# Minibinder swaps against an Oceanospirillales thioesterase

The target was a thioesterase from Oceanospirillales.

Target sequence: MNLIFRMLRLLLLRKRLSQIEVLELSHTQIRVWPTDCDFNFHLTNSRYPALLDLARTQYLIQINSLSKFFGGGWKSVLSSQSISFIKEIKPLAKVDITTRVLSWNRKYCYIEHQFLVAGQLHAKALARVAFIKGRRVRAFDKLLIELDEVHVIESPEESAQITAWLQLLESKKV

Starting minibinder: MKEFIERIYEYAREQGSPRSIFIALEFARVLAEVGEDDPEEALQLFKMYVQQVSRDGRYFDLV

Here is the predicted structure of the unmutated complex.
């Protein structure tokens, strides 16, 4: 089952999703099909980024932001992503992909993902996302204000995990 | 359903790319699986998705 099929299915079924708060954990549940796997019968590593795209799209739907991206002039851009593969994921497994915004600054939003199978961690990821409106990068709080002018949400403090990741990313530019 | 599917393919052909045709084929498969009670809303979602994917040719441009 390819990403385009999964995305279109998500969009058609979007009204069945419950709304969540901005800092709440989103749960994207998928079943691994044999066509998602390699010859060793594991979810192939090249599929993980596509499933994370799906999970982030579901998160954006669940915070009531889809219309901002579909017709509202907003875009999201993945600037960097780190994926750690811990345990293989087998065909027909039910996977719970979690999405949680950790923190943001004036340029980037930092998101944590986990791939859970029967409650066990099989992979984890960090995503660095930029939001764009009118060809300019906008802080995530600008998007949040457009969603709810009344409830101002401040960024949580940057975690040590994100700080360390950013140091690695800076070293790669040298 | 038949008229609605024809509108999807017509829009995809007007976009002039093989990718738009592939997306139309996948959308028809999804509709066959899950159905849709609001054809105009479904058509609008399809058009907006095709536009997003056409502009997002790189992993930096995601939804």
């Amino acid at each position: 089952m390819n990403l385009i099929f999964r995305m279109l299915r998500l969009l058609l079924l979007r009204k069945r999703l419950s709304q969540i708060e901005v800092l709440e954990l989103s749960h994207t549940q998928i079943r691994v099909w044999p066509t998602d796997c390699d010859f060793n019968f594991h979810l192939t590593n090249s599929r993980y980024p596509a499933l994370l795209d799906l999970a982030r799209t579901q998160y954006l739907i669940q915070i009531n932001s889809l219309s901002k991206f579909f017709g509202g002039g907003w875009k999201s851009v993945l600037s960097s992503q780190s994926i750690s593969f811990i345990k293989e994921i087998k065909p027909l497994a039910k996977v719970d992909i979690t999405t949680r915004v950790l923190s943001w600054n004036r340029k980037y939003c930092y998101i944590e993902h986990q791939f859970l199978v029967a409650g066990q961690l099989h992979a984890k990821a960090l995503a660095r996302v930029a939001f764009i409106k009118g060809r300019r990068v906008r802080a995530f709080d600008k998007l949040l204000i457009e969603l709810d002018e009344v409830h101002v949400i401040e960024s949580p403090e940057e975690s040590a995990q994100i700080t360390a990741w950013l140091q690695l990313l800076e070293s790669k530019k040298v | 359903m038949k008229e609605f599917i024809e509108r999807i393919y017509e829009y995809a052909r007007e976009q002039g790319s093989p990718r738009s045709i592939f997306i139309a084929l996948e959308f028809a498969r999804v509709l066959a699986e899950v159905g849709e009670d609001d054809p105009e809303e479904a058509l609008q979602l399809f058009k907006m998705y095709v536009q997003q994917v056409s502009r997002d040719g790189r992993y930096f441009d995601l939804v």

All structures and binding outcomes here were computed, and none was measured.

## Design 1: Y59V/F60L/L62R

Y59V/F60L/L62R ranked about level with the starting binder, which remained the template. In the binder's tail, L62R lost a backbone hydrogen bond to target S76, while positions 59 and 60 had only grazed the target. This tail probably contributed little.

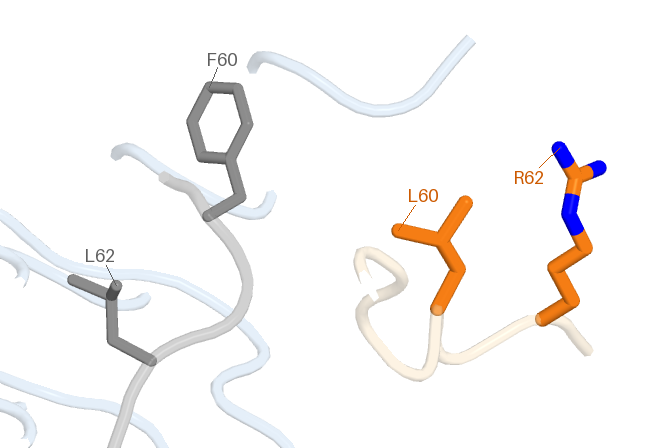
L62R and F60L, with the old binder overlaid on the new pose, old side chains gray and new ones orange; target residues, otherwise blue, are too distant to be drawn. The close-ups each come from a single predicted structure, whose polar contacts are dashed; some don't hold up in repeat predictions, and the text doesn't count them.

## Design 2: E26D/L31D/M48L

E26D/L31D/M48L scored far below the template and could not be docked reliably. Binder E26 had hydrogen-bonded to target N2, while L31 and M48 had covered target L12 and F70. A charged aspartate may have suited the oily L12 poorly.

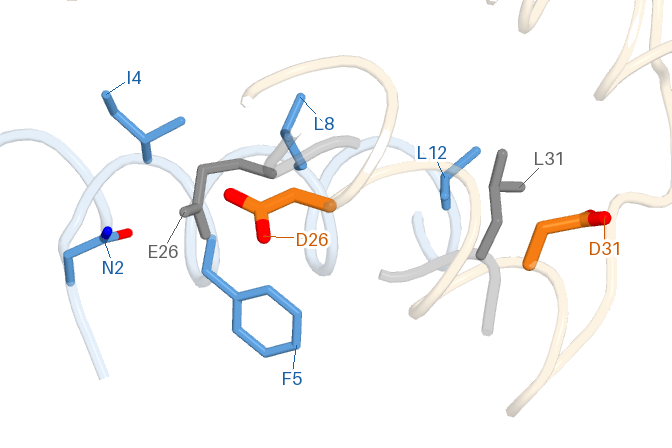
E26D and L31D with target N2, I4, F5, L8 and L12.

## Design 3: E26M/M48W/F60W

E26M/M48W/F60W was predicted to bind much worse. Methionine could not replicate E26's hydrogen bond to target N2, and tryptophan might have crowded target F70, but the placement was too uncertain to tell.

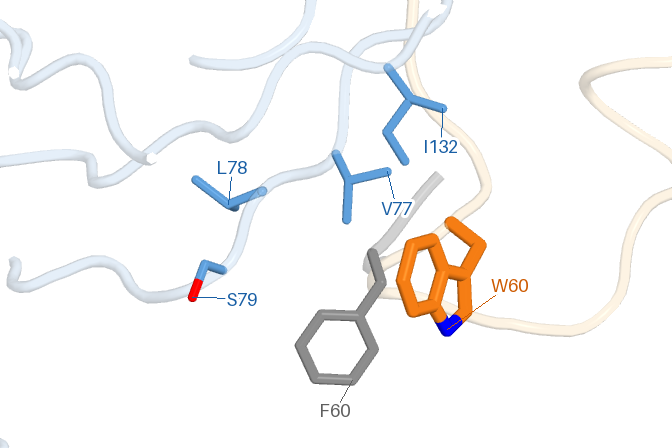
F60W with target V77, L78, S79 and I132.

## Design 4: E26H/V30M/L45N

E26H/V30M/L45N ranked far worse, with no trustworthy model of the complex. Binder V30 had nestled among target F5, L8, R9 and L12, perhaps leaving little room for methionine. L45N also put a polar group where leucine had rested against target R14.

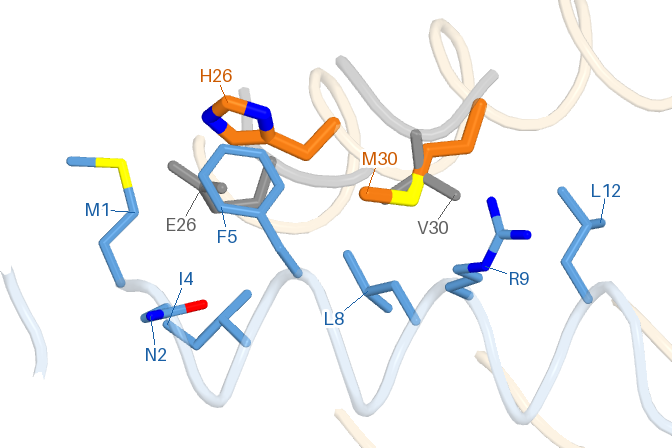
V30M and E26H with target N2, I4, F5, L8, R9 and L12.

## Design 5: L45M/D61L/L62F/V63Q

L45M/D61L/L62F/V63Q was predicted to bind far better and became the template. Binder M45 reached target L11 and L12 as well as R14. D61L traded a salt bridge with target K75 for packing against T57 and F70, and binder F62 settled among target D53, R56, L60, S76 and V129.

The backbone of binder residues 61–63 now hydrogen-bonded to target D53, and binder F60 met target M7. Burying hydrophobic side chains probably anchored the tail, though no swap was tested alone.

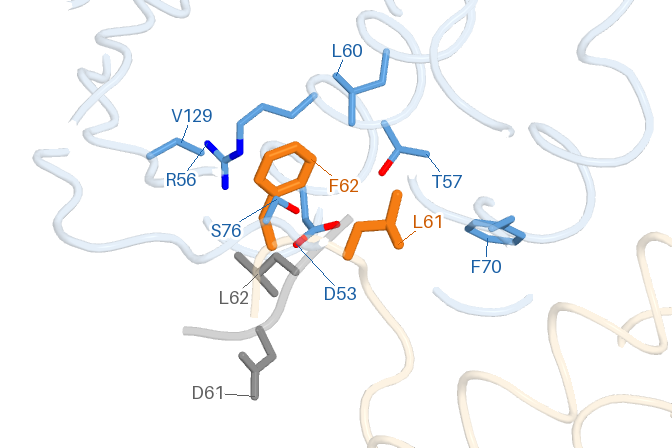
L62F and D61L with target D53, R56, T57, L60, F70, S76 and V129.

## Design 6: E26H/E41R/Q52T/F60M

E26H/E41R/Q52T/F60M scored well below the new template. E41R replaced salt bridges to target R14 and K15 with a like charge that hardly reached them, a plausible penalty. F60M gave up target L3, M7 and A50, and binder H26 exchanged the N2 hydrogen bond for packing. Binder T52 still touched target F70.

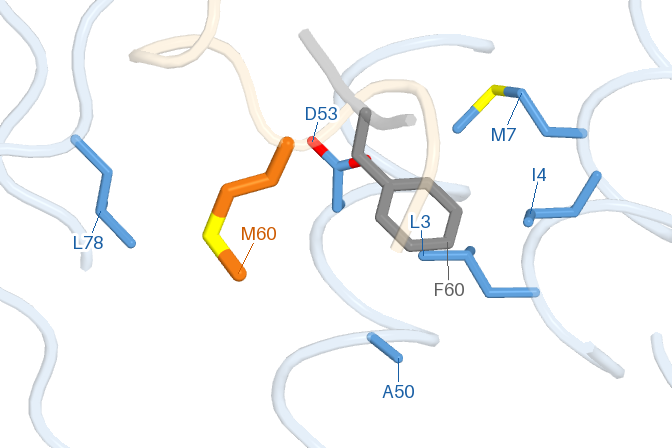
F60M with target L3, I4, M7, A50, D53 and L78.

## Design 7: E26A/Q52M/L61P/F62W

With E26A/Q52M/L61P/F62W, predicted binding was much worse. Proline, which has no backbone NH, cost binder position 61 its hydrogen bond to target D53 and its packing on T57 and F70. E26A lost the bond to target N2. Binder M52 and W62 kept their predecessors' neighbors, with W62 adding a hydrogen bond to target T57, so the losses at 26 and 61 seemed likelier causes.

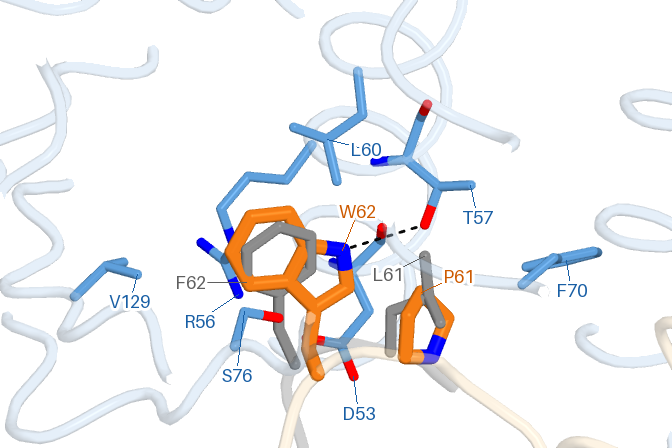
F62W and L61P with target D53, R56, T57, L60, F70, S76 and V129.

## Design 8: E41D/D56N/Y59P

E41D/D56N/Y59P ranked better and was carried forward. The shorter binder D41 preserved the salt bridges to target R14 and K15, P59 stayed against target I4, and N56 made no lasting contact. Binder F60 slipped off target M7. The contacts did not explain the gain, though proline may have stiffened the tail.

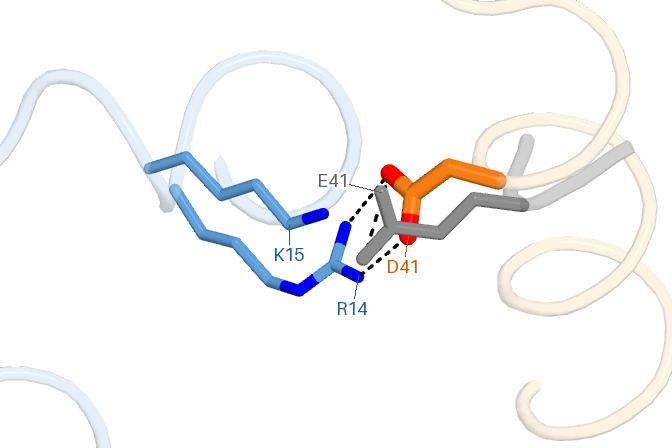
E41D with target R14 and K15.

## Design 9: F27I/E36D/P59V

F27I/E36D/P59V ranked far below the template, and its docking was unreliable. Binder F27 had spanned target L8 and L12, which a smaller, branched isoleucine might cover less well. P59V removed the proline beside target I4, while E36 had only brushed target L12.

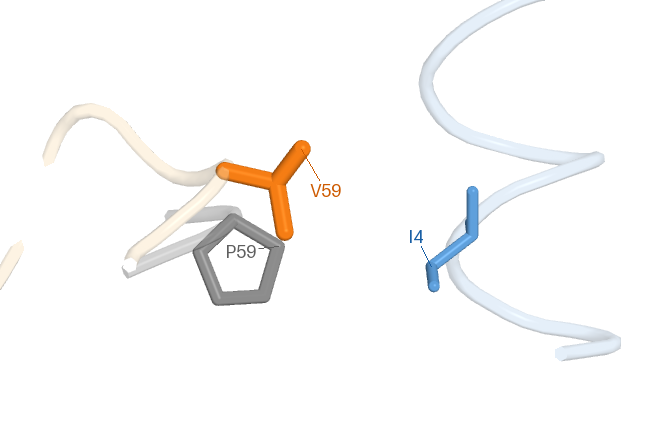
P59V with target I4.

## Design 10: E26R/L31Y/D37G

Predicted binding was far worse for E26R/L31Y/D37G. Binder R26 lost the hydrogen bond to target N2 and the packing on I4, and binder I23 left target L8. Y31 still covered target L12. D37G removed a salt bridge to target R16, but binder E36 took it over, so the damage perhaps lay nearer position 26.

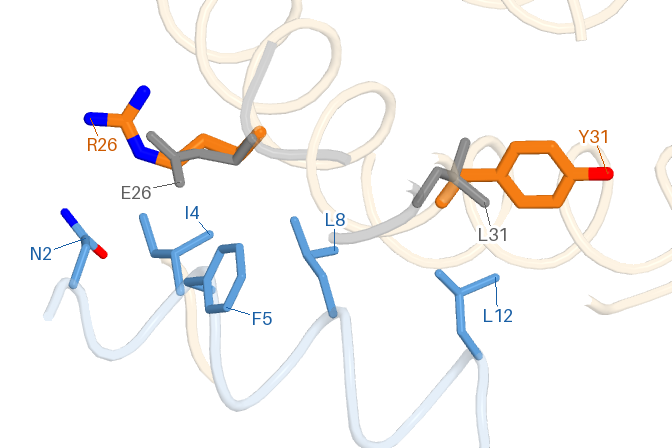
E26R and L31Y with target N2, I4, F5, L8 and L12.

## Design 11: V30L/D37Y/M48L/L61K

V30L/D37Y/M48L/L61K scored far below the template. Binder L30 and L48 retained their positions' packing, while D37Y broke the salt bridge to target R16. L61K lost both backbone bonding and packing, plausibly because lysine was ill suited to burial beside target T57 and F70. The binder's contacts from E26 to N2, P59 to I4 and F60 to L3 also disappeared.

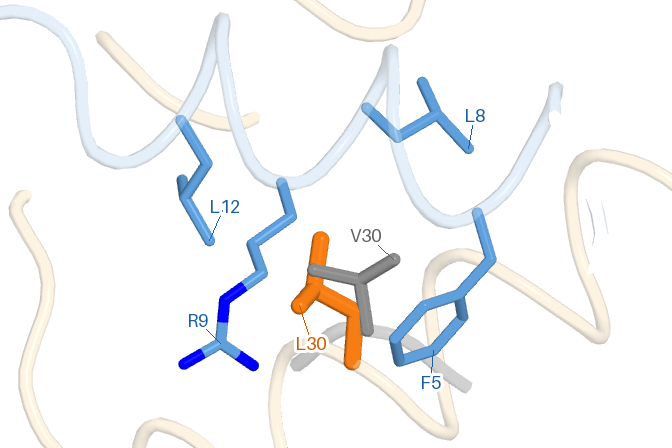
V30L with target F5, L8, R9 and L12.

## Design 12: M45E/Y49F/P59W

M45E/Y49F/P59W was predicted to bind much worse, and no dependable pose emerged. Binder M45 had lain against target L11, R14 and F70, a largely nonpolar site where glutamate could be costly. Y49F removed a hydroxyl near target M7, L8 and L11, and P59W added bulk by I4.

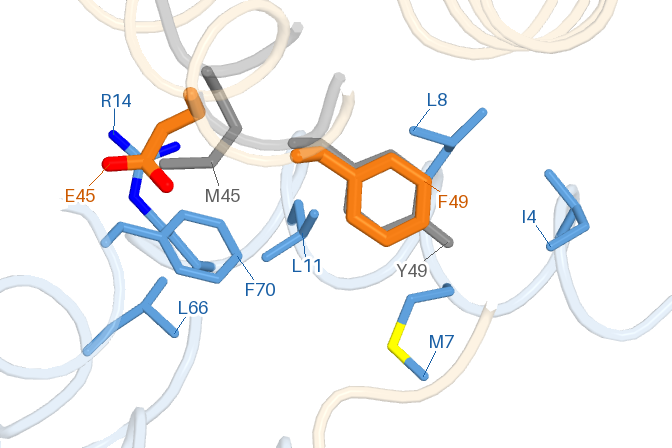
Y49F and M45E with target I4, M7, L8, L11, R14, L66 and F70.

## Design 13: E26M/V34R/F62E

E26M/V34R/F62E ranked far worse, with an uncertain binding mode. F62E put an acid in place of the ring beside target D53 and L60, likely sacrificing packing and inviting repulsion. V34R introduced a charge where valine had met target L13, and E26M removed the partner of target N2.

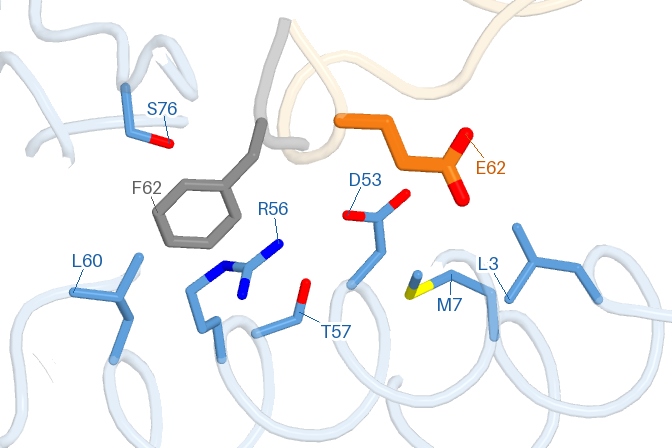
F62E with target L3, M7, D53, R56, T57, L60 and S76.

## Design 14: F22W/E26N/D41E/F60L

F22W/E26N/D41E/F60L scored well below the template. Binder W22 only skimmed target I4, N26 lost the bond to target N2, and F60L let go of target A50. Binder E41 kept both basic partners. Several small losses may have added up.

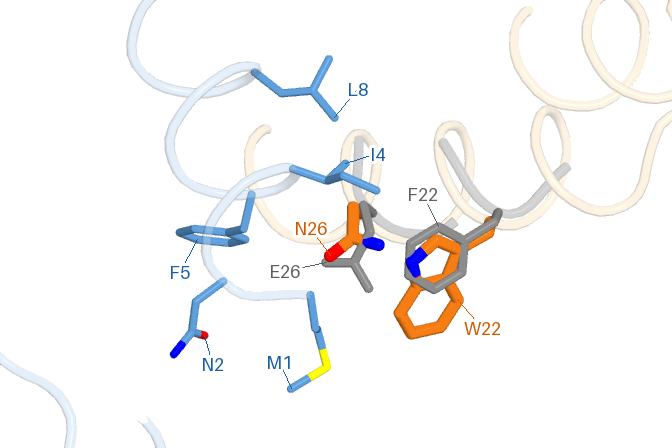
E26N and F22W with target M1, N2, I4, F5 and L8.

## Design 15: F27Y/D37Y/Q52F

F27Y/D37Y/Q52F scored above the template and replaced it. Binder Y27 kept a ring over target L8 and L12, and F52 offered target F70 an aromatic partner, possibly a better match than glutamine. D37Y gave up the salt bridge to target R16, but binder E36 gained a backbone hydrogen bond there. Binder E33 and V34 picked up target F5 and L12, respectively, while E26 left I4. D37Y had also appeared in design 11, so its own effect was unclear.

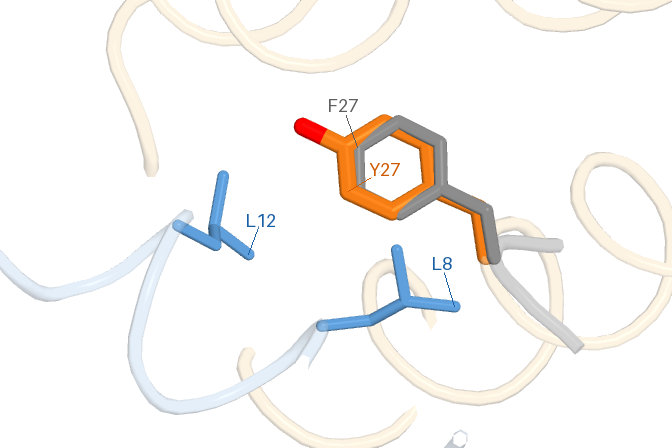
F27Y with target L8 and L12.

## Design 16: Y27P/D41G/L61I/F62M

Y27P/D41G/L61I/F62M was predicted to bind far worse and could not be placed with confidence. Proline probably disrupted the binder helix facing target L8 and L12, and glycine could not pair with target R14 and K15. The tail swaps reshaped the side chains that had lain against target F70 and V129.

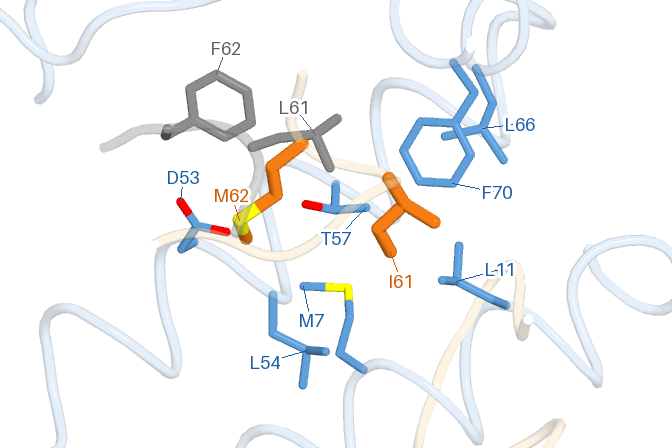
L61I and F62M, overlaid on the earlier design's pose, with target M7, L11, D53, T57, L66 and F70.

## Design 17: R29E/E33L/Y49L/P59F

R29E/E33L/Y49L/P59F ranked much worse. E33L erased the salt bridge to target R9, R29E loosened contact with F5, and Y49L lost M7. Binder I23 also left target L8. Binder F59 spread across target I4, M7 and L8, apparently without making up for these losses.

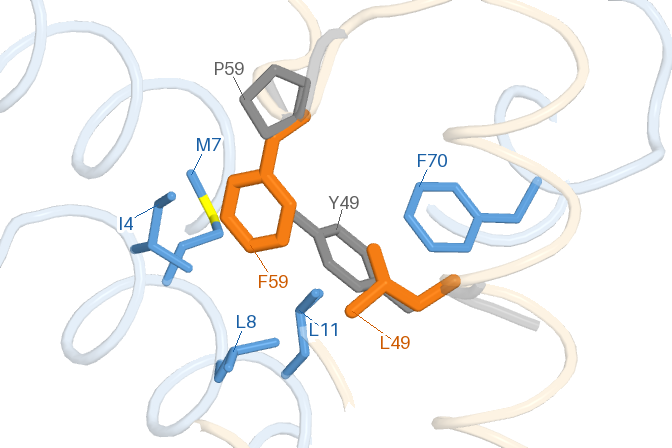
Y49L and P59F with target I4, M7, L8, L11 and F70.

## What the target wants from a binder

Design 15 was the best overall, ranking far above the start with a confidently modelled interface. It combined the swaps of designs 5, 8 and 15.

Final minibinder: MKEFIERIYEYAREQGSPRSIFIALEYARVLAEVGEYDPEDALQMFKMYVQFVSRNGRPFLFQ

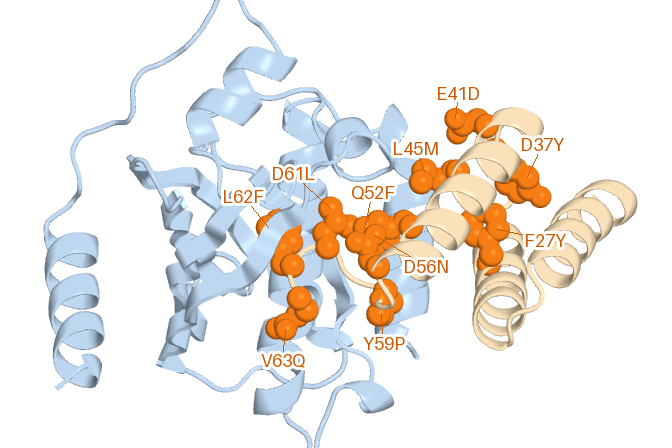
The final complex, with the target pale blue, the binder pale orange and side chains that differ from the start as orange spheres.

The predictions favored a hydrophobic face against target I4, F5, M7, L8, L11, L12 and F70. The binder supplied rings at 22, 27, 49 and 52, aliphatic side chains at 23, 30, 31 and 34, and methionines at 45 and 48. Acids suited the basic edge, with binder E33 facing target R9 and D41 facing R14 and K15.

The largest predicted gain came with an anchored tail. In the final model, binder P59 and F60 met the target's first helix, L61 packed against target T57, F69 and F70, and F62 lay by target L60 and V129. Backbone hydrogen bonds tied the tail to target D53 and S76.

The predictions disfavored designs with charges at the packing positions 31, 34, 45 and 61, glutamate replacing F62, proline at 27 or 61, or no acid at 33 or 41. Every design that replaced E26 also ranked far worse, although it made no steady contact in the final model. Because swaps always came in groups, these preferences at single positions remain inferences.